# Tuning an antibody Fv against an EthD domain-containing protein

The surface this Fv covers, on an EthD domain-containing protein from Alphaproteobacteria, combines exposed backbone with charged and nonpolar side chains. The heavy chain follows a strand through a loop into a helix near the N-terminus, while the light chain sits mainly over a later helix and the loop after it.

Target: MATAVLIVRARLTNMADRQQFDSWYSTEHLPNGVRLYHAQRAWRCWSRTNPLVHIALYEFASVEEADAILDSSALATQMADFDRVWGTGITRTREVVEVAEELYSPA

Starting Fv: VH: QVQLVQSGAEVKKPGASVKVSCKASGYDFLLYAIHWVRQAPGQGLEWMGRILPDDGTAKYAPRLQDRVTMTRDTSTSTVYMELSSLRSEDTAVYYCARELSFSSLDYWGQGTTVTVSS VL: DVVMTQSPLSLPVTLGQPASISCKSSQSAVHKYSLLYFHWFQQRPGQSPRRLIYKGSTRASGVPDRFSGSGSGTDFTLKISRVEAEDVGVYYCMQVLNKTLTFGQGTRLEIK

Predicted structure:
Amino acid sequence: MATAVLIVRARLTNMADRQQFDSWYSTEHLPNGVRLYHAQRAWRCWSRTNPLVHIALYEFASVEEADAILDSSALATQMADFDRVWGTGITRTREVVEVAEELYSPA
Amino acid sequence: QVQLVQSGAEVKKPGASVKVSCKASGYDFLLYAIHWVRQAPGQGLEWMGRILPDDGTAKYAPRLQDRVTMTRDTSTSTVYMELSSLRSEDTAVYYCARELSFSSLDYWGQGTTVTVSS
Amino acid sequence: DVVMTQSPLSLPVTLGQPASISCKSSQSAVHKYSLLYFHWFQQRPGQSPRRLIYKGSTRASGVPDRFSGSGSGTDFTLKISRVEAEDVGVYYCMQVLNKTLTFGQGTRLEIK
């Protein structure tokens, strides 16, 4: 079965917000997303080439589950929660990707 | 030390355009949005818009969006605000200001007086 | 459209006395973080504005502790516990809502 990932990319408007955004995402937004989306797991990253860019990833067992998030009440709830705190023009993009291949290094 | 240094005063006729510059120093220019705020004589402050210096993306106040353009030059750490189709009510002091947490504006330029008269 | 209403617009104060400036927003930010997007600026005569209080109650660097900010919902207050001569100027509140910045009309503080 092919797994799928919802990718959420956010770009901050200034570096002074990064520490509070980092803490808020860790303590509130990512955990709530895992719970509301019923994701198998989630992780989040800061871009090494643009320090204003944050990426959250939510893994699902199927493309159907991930696609269902895109027009769900769970997404609407997470968007409202984000906008309540950060609605000063932090833009977000979302993309569902299907995992075509996964390789591991030999032991 | 953070500084925002703006270009000098301008006198323009109605219908012309004006381009005001704001040179930033003392911090990493690409990592903080810069806002433009104007103040007509004897009046309060009016937000005009802001620009993200790293890719040049801008957002404008709806009242001005048809006439205002904001750009930047990353090699000189400078932002520009251009206002077209000038009217007498555009007479004001124009400020640039650096965004900090929650869109507070922590450092302001010295202001640029633009006078529109016939 | 958001309207920020300050009162009073003119505030004559005796040196050493307290002062209070009210700011009301026409739209409620109906969430617990609304105070974070509320800021106060001071403009002394002939100068650029400077940040005074940000995130509702945090004093900017170099601002004396006689300045304090508070508020909730749509109602916000700036207080000066004892007015000094250097406090003369115009005070503006500002709210960030719907990705735009809206300033109040300003309150002119003068020594009487």

All structures and binding effects here are computed, not measured, with each verdict reflecting how a structure prediction model rates the interface. Binder residues carry H: or L: for the heavy or light chain and are numbered sequentially along each; target residues have no prefix. The parent is the best design so far.

## Mutant 1: H:E99

Changing E to A at position H:99 is predicted to weaken binding sharply. In the parent, this CDR-H3 glutamate hydrogen-bonds to T13 and N14. Alanine cannot, and the mutant has no reliable docking, so those bonds probably outweigh any repulsion from nearby D17.

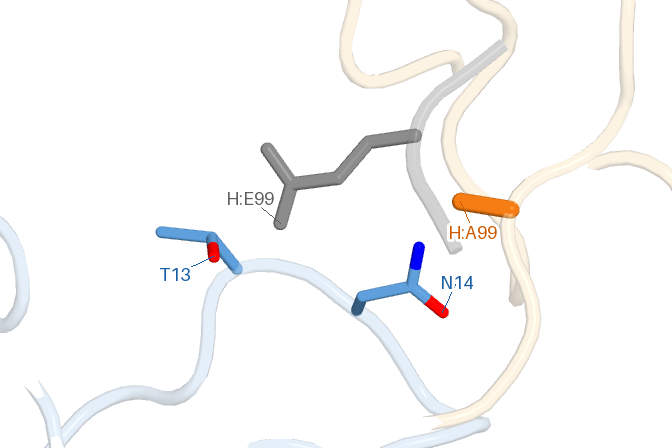
E to A at position H:99 beside T13 and N14, with the old side chain gray, the new one orange and target residues blue. The close-ups each come from a single predicted structure, whose polar contacts are dashed; only those that persist from model to model count as bonds in the text.

## Mutant 2: H:L31, H:S103, L:K55

Combining L to V at position H:31, S to Q at H:103 and K to Y at L:55 gives a far poorer predicted binder. H:L31 nestles against M15, P51 and L52, while the other two only graze T88 and Q20. The mutant's placement is uncertain, and no single mutation can be blamed.

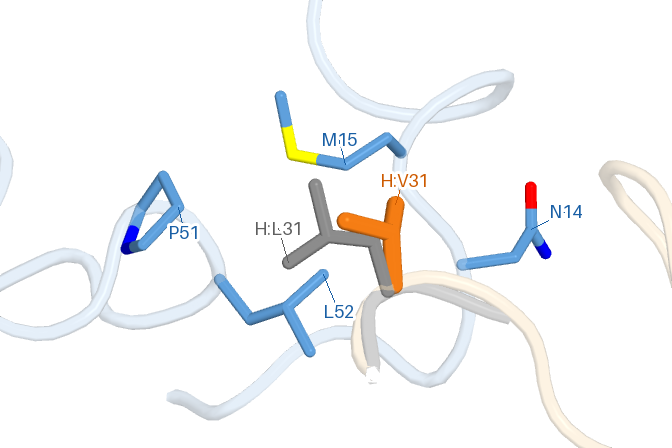
L to V at position H:31, overlaid on the parent's pose with N14, M15, P51 and L52.

## Mutant 3: H:A33

With A to N at position H:33, predicted affinity decreases steeply. The alanine's backbone hydrogen-bonds to that of T13. No dependable pose emerges, but asparagine may be too bulky for such a close approach.

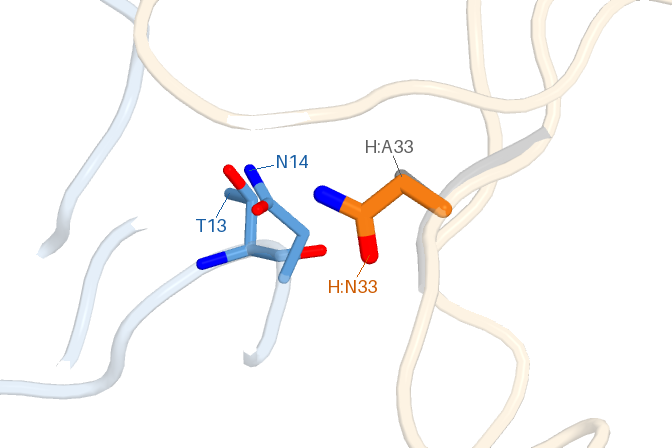
A to N at position H:33, overlaid on the parent's pose with T13 and N14.

## Mutant 4: H:D54

Mutating D to S at position H:54 is predicted to weaken binding greatly. The aspartate forms a salt bridge with R11 and a hydrogen bond with N50. Short, neutral serine gives up the charge pairing, a likely cause, although the mutant cannot be placed reliably.

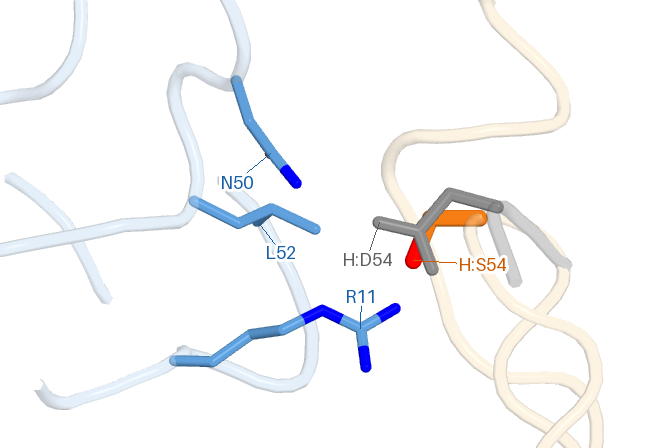
D to S at position H:54, overlaid on the parent's pose with R11, N50 and L52.

## Mutant 5: H:T57

Changing T to E at position H:57 gives a better predicted binder. Threonine only brushes R11, whereas glutamate forms a salt bridge with it and hydrogen-bonds to T91. The added reach and charge seem to suit an arginine already paired with H:D54 and H:D55. This becomes the parent.

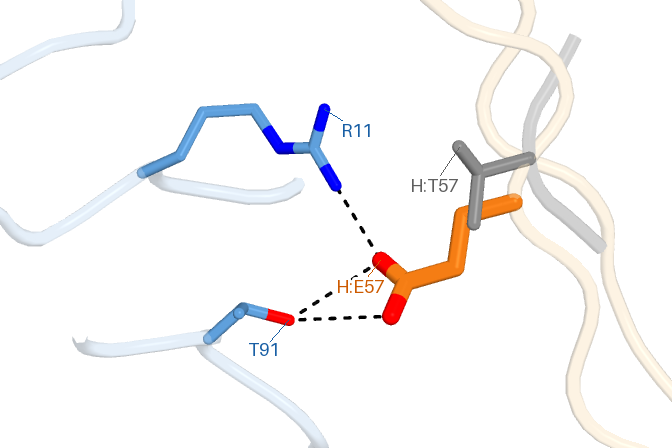
T to E at position H:57 beside R11 and T91.

## Mutant 6: H:A33, H:D54, L:K99

After A to H at position H:33, D to E at H:54 and K to H at L:99, predicted affinity decreases sharply. The parent residues bond to the T13 backbone, to R11 and N50, and to the G87 backbone, respectively. Crowding is plausible, but there is no trustworthy pose to check it against.

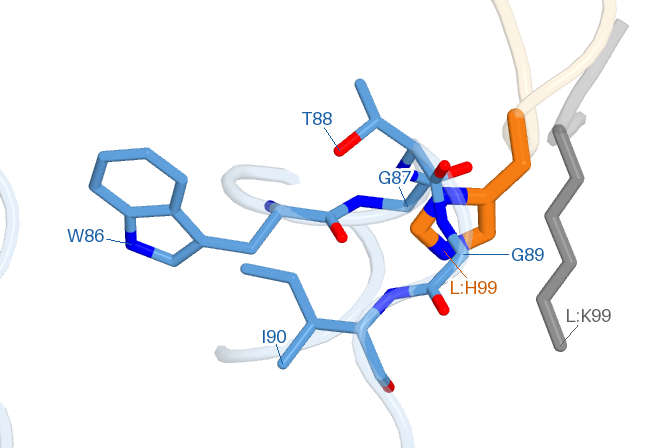
K to H at position L:99, overlaid on the parent's pose with W86 through I90.

## Mutant 7: H:E57

Swapping E to F at position H:57 is predicted to weaken binding. The links to R11 and T91 vanish and the ring finds no lasting partner, suggesting that glutamate helps through charge and polarity more than size.

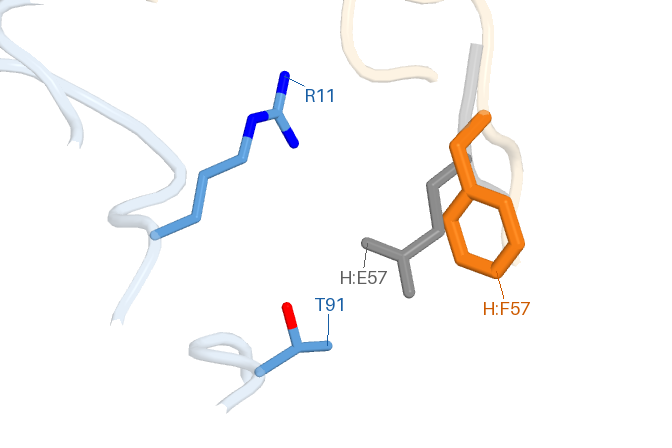
E to F at position H:57 beside R11 and T91.

## Mutant 8: H:Y32, H:D55, L:N98

The mutant with Y to M at position H:32, D to L at H:55 and N to Q at L:98 is a much poorer predicted binder. It gives up a ring resting on N14 and M15, a charge paired with R11 and an asparagine skimming G87. Its docking is unresolved, as is each mutation's share.

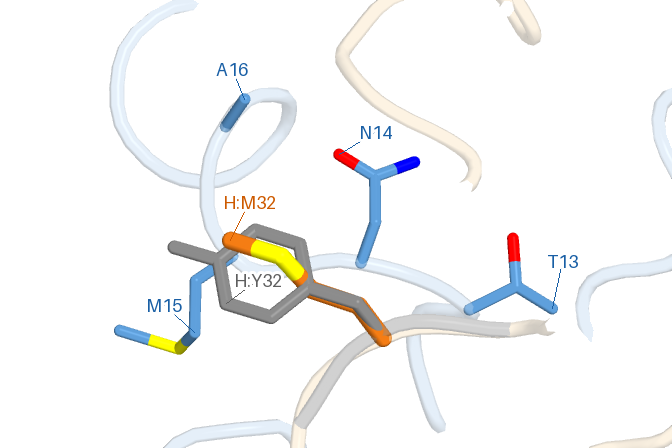
Y to M at position H:32, overlaid on the parent's pose with T13 through A16.

## Mutant 9: H:L100, H:F102, L:Y33

Together, L to T at position H:100, F to D at H:102 and Y to I at L:33 are predicted to weaken binding severely. In the parent, H:L100 contacts N14 and A16, H:F102 lies against Q20 and W86, and L:Y33 meets W24, E28 and V85. Since the H:102 backbone bonds to D17, aspartate there might be repelled, but no convincing pose supports that guess.

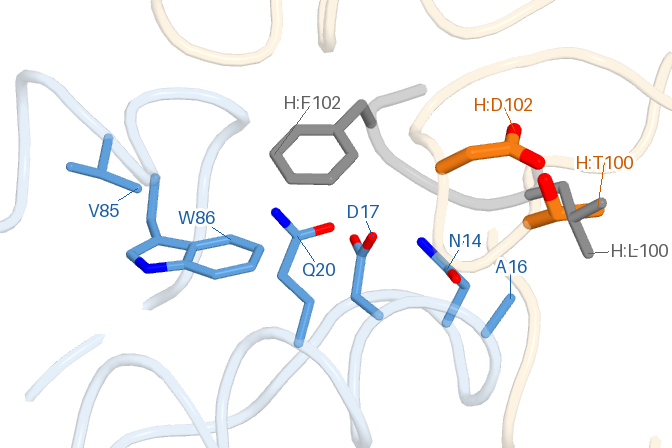
L to T at position H:100 and F to D at H:102, overlaid on the parent's pose with N14, A16, D17, Q20, V85 and W86.

## Mutant 10: H:L100, L:S34, L:L36

With L to G at position H:100, S to E at L:34 and L to F at L:36, predicted affinity increases. Glycine gives up A16 but keeps the backbone bond to N14. L:F36 presses against Q20, which leucine hardly reaches, and L:34 still has no stable target contact.

New hydrogen bonds join H:S101 to D17 and L:K55 to Q20, perhaps because a more flexible CDR-H3 settles differently. The contributions cannot be separated, and all three mutations pass into the new parent.

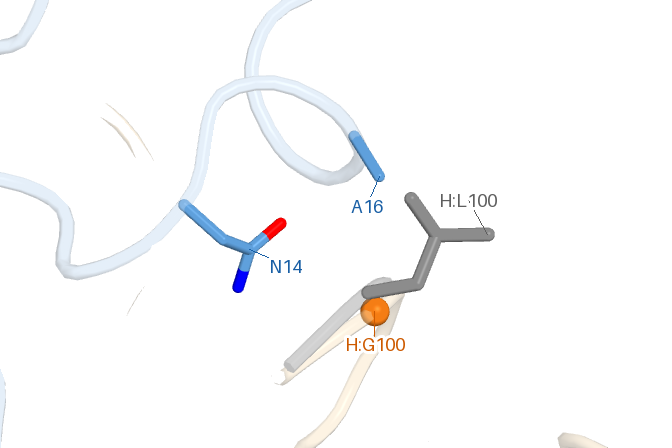
L to G at position H:100 beside N14 and A16.

## Mutant 11: H:E99

Changing E to N at position H:99 yields a far poorer predicted binder. Asparagine still touches N14 but loses the hydrogen bonds to it and T13. The H:A33 bond to T13, H:D54 bond to N50 and H:L52 packing against R11 also go, suggesting that glutamate holds the neighboring loops in register.

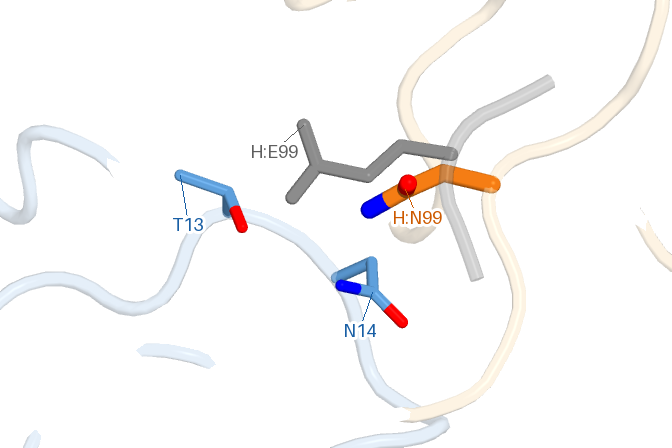
E to N at position H:99 beside T13 and N14.

## Mutant 12: L:Y33

With Y to Q at position L:33, predicted affinity decreases. Glutamine keeps V85 but loses the packing against W24 and the hydrogen bond to E28, and the salt bridge from L:K32 to E28 disappears too. It apparently cannot span this patch as tyrosine does.

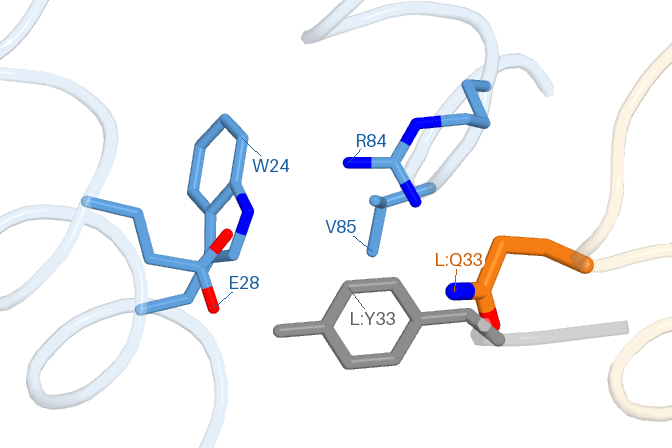
Y to Q at position L:33 beside W24, E28, R84 and V85.

## Mutant 13: L:F36

Mutating F to Y at position L:36 leaves predicted affinity essentially unchanged. Either ring rests on Q20, and the hydroxyl adds no evident interaction. The parent keeps phenylalanine.

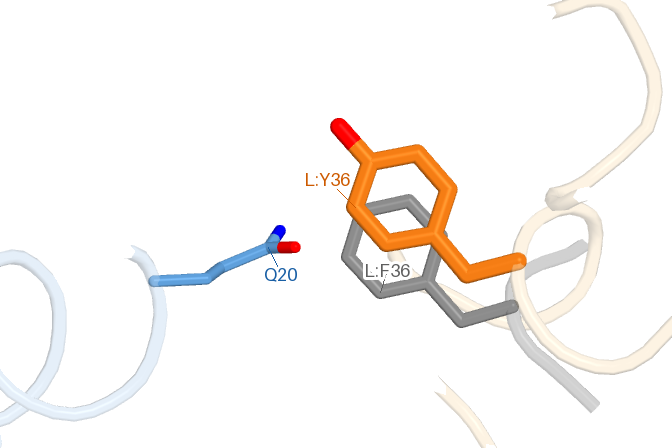
F to Y at position L:36 beside Q20.

## Mutant 14: H:A33, H:F102, L:H31

Combining A to S at position H:33, F to T at H:102 and H to Q at L:31 is predicted to weaken binding. Serine keeps the backbone bond to T13 and adds a side-chain bond. Threonine retains the backbone bond to D17 but loses V85 and W86, and L:31 releases R84, which L:V30 now touches. Lost ring packing may outweigh the gains.

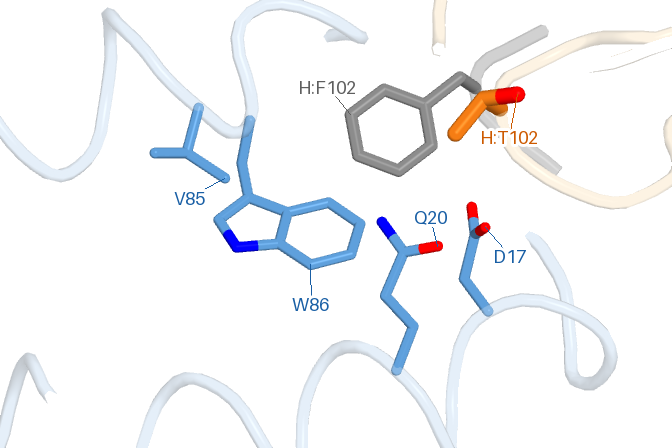
F to T at position H:102 beside D17, Q20, V85 and W86.

## Mutant 15: L:Y33, L:F36, L:K99

After Y to K at position L:33, F to L at L:36 and K to S at L:99, predicted binding is about the same. L:33 loses its target contacts, L:36 only grazes Q20 and V85, and H:L52 leaves R11. Serine trades packing against T88 for hydrogen bonds to the T88 and G89 backbone, which may compensate. The parent stays.

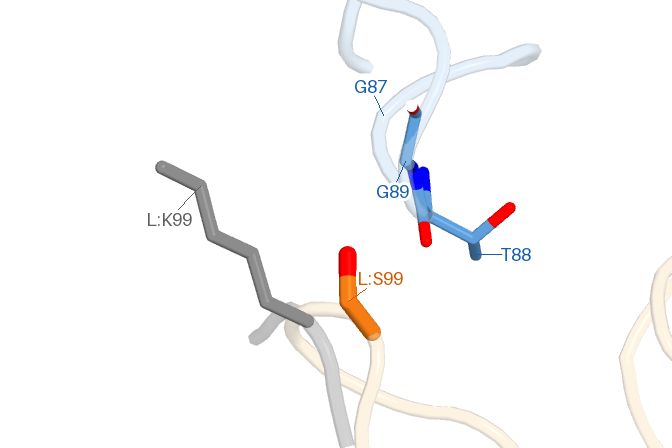
K to S at position L:99 beside G87, T88 and G89.

## Mutant 16: H:E99, L:Y37, L:K99

The mutant with E to S at position H:99, Y to Q at L:37 and K to S at L:99 is a poorer predicted binder. H:S99 bonds to N14 but not T13, and L:Q37 loses tyrosine's packing and hydrogen bonds at R84 and V85. L:S99 bonds to the G87 and G89 backbone, apparently without making up the difference.

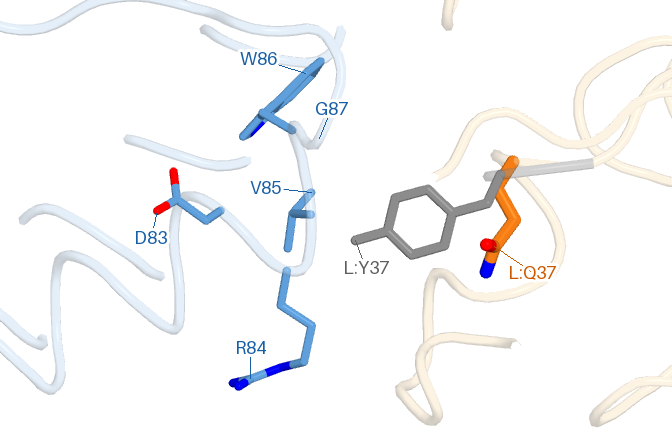
Y to Q at position L:37 beside D83 through G87.

## Mutant 17: H:L31, H:D55, L:N98

With L to N at position H:31, D to Q at H:55 and N to T at L:98, predicted affinity holds roughly steady. H:N31 keeps its packing and backbone bond with M15 but loses P51 and L52. H:Q55 touches R11 without a salt bridge, H:L52 leaves R11, and L:98 no longer brushes T88. The contacts do not explain why this costs so little. The parent stays.

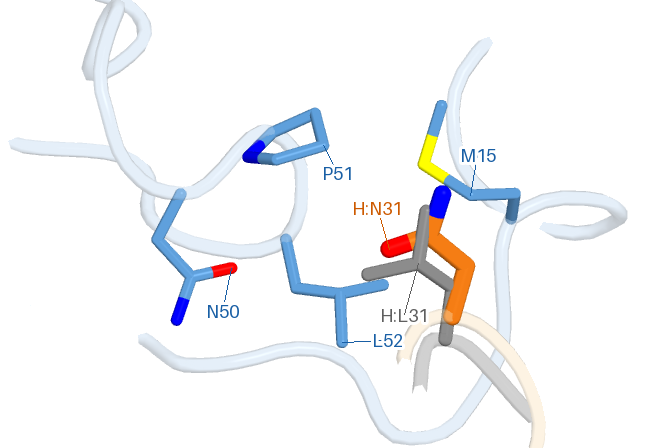
L to N at position H:31 beside M15, N50, P51 and L52.

## What this target wants from a binder

Mutant 10 is the best overall, carrying H:E57, H:G100, L:E34 and L:F36. It is a far better predicted binder than the start, with moderate confidence in the modelled interface.

Final Fv: VH: QVQLVQSGAEVKKPGASVKVSCKASGYDFLLYAIHWVRQAPGQGLEWMGRILPDDGEAKYAPRLQDRVTMTRDTSTSTVYMELSSLRSEDTAVYYCAREGSFSSLDYWGQGTTVTVSS VL: DVVMTQSPLSLPVTLGQPASISCKSSQSAVHKYELFYFHWFQQRPGQSPRRLIYKGSTRASGVPDRFSGSGSGTDFTLKISRVEAEDVGVYYCMQVLNKTLTFGQGTRLEIK

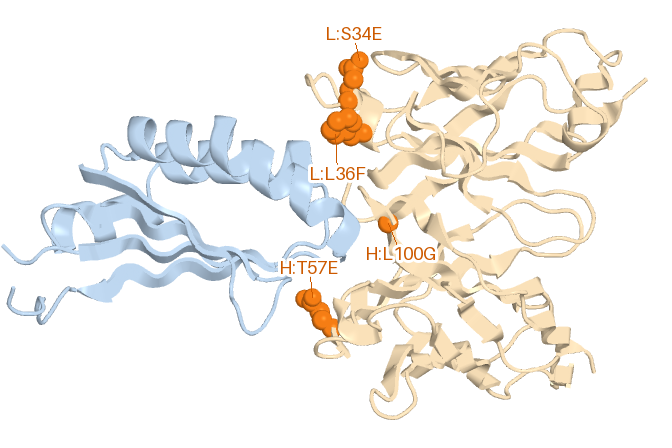
The final complex, with the target pale blue, the binder pale orange and side chains that differ from the start as orange spheres.

The predictions most clearly favor acidic heavy-chain residues: glutamate at H:99 for T13 and N14, and aspartate at H:54 plus glutamate at H:57 around R11. They also favor a small residue at H:33, where the backbones meet, and tyrosine over glutamine at L:33.

Combined mutations give less direct support to aromatic rings at H:102 and L:37 around V85, a ring at L:36 against Q20, and glycine at H:100. Positions H:31, H:55, L:33 and L:99 tolerate some combined changes, and L:36 accepts tyrosine alone.

On these predictions, avoid shortening or neutralizing H:E99 and H:D54, adding bulk at H:33, or removing aromatic contacts without something to replace them.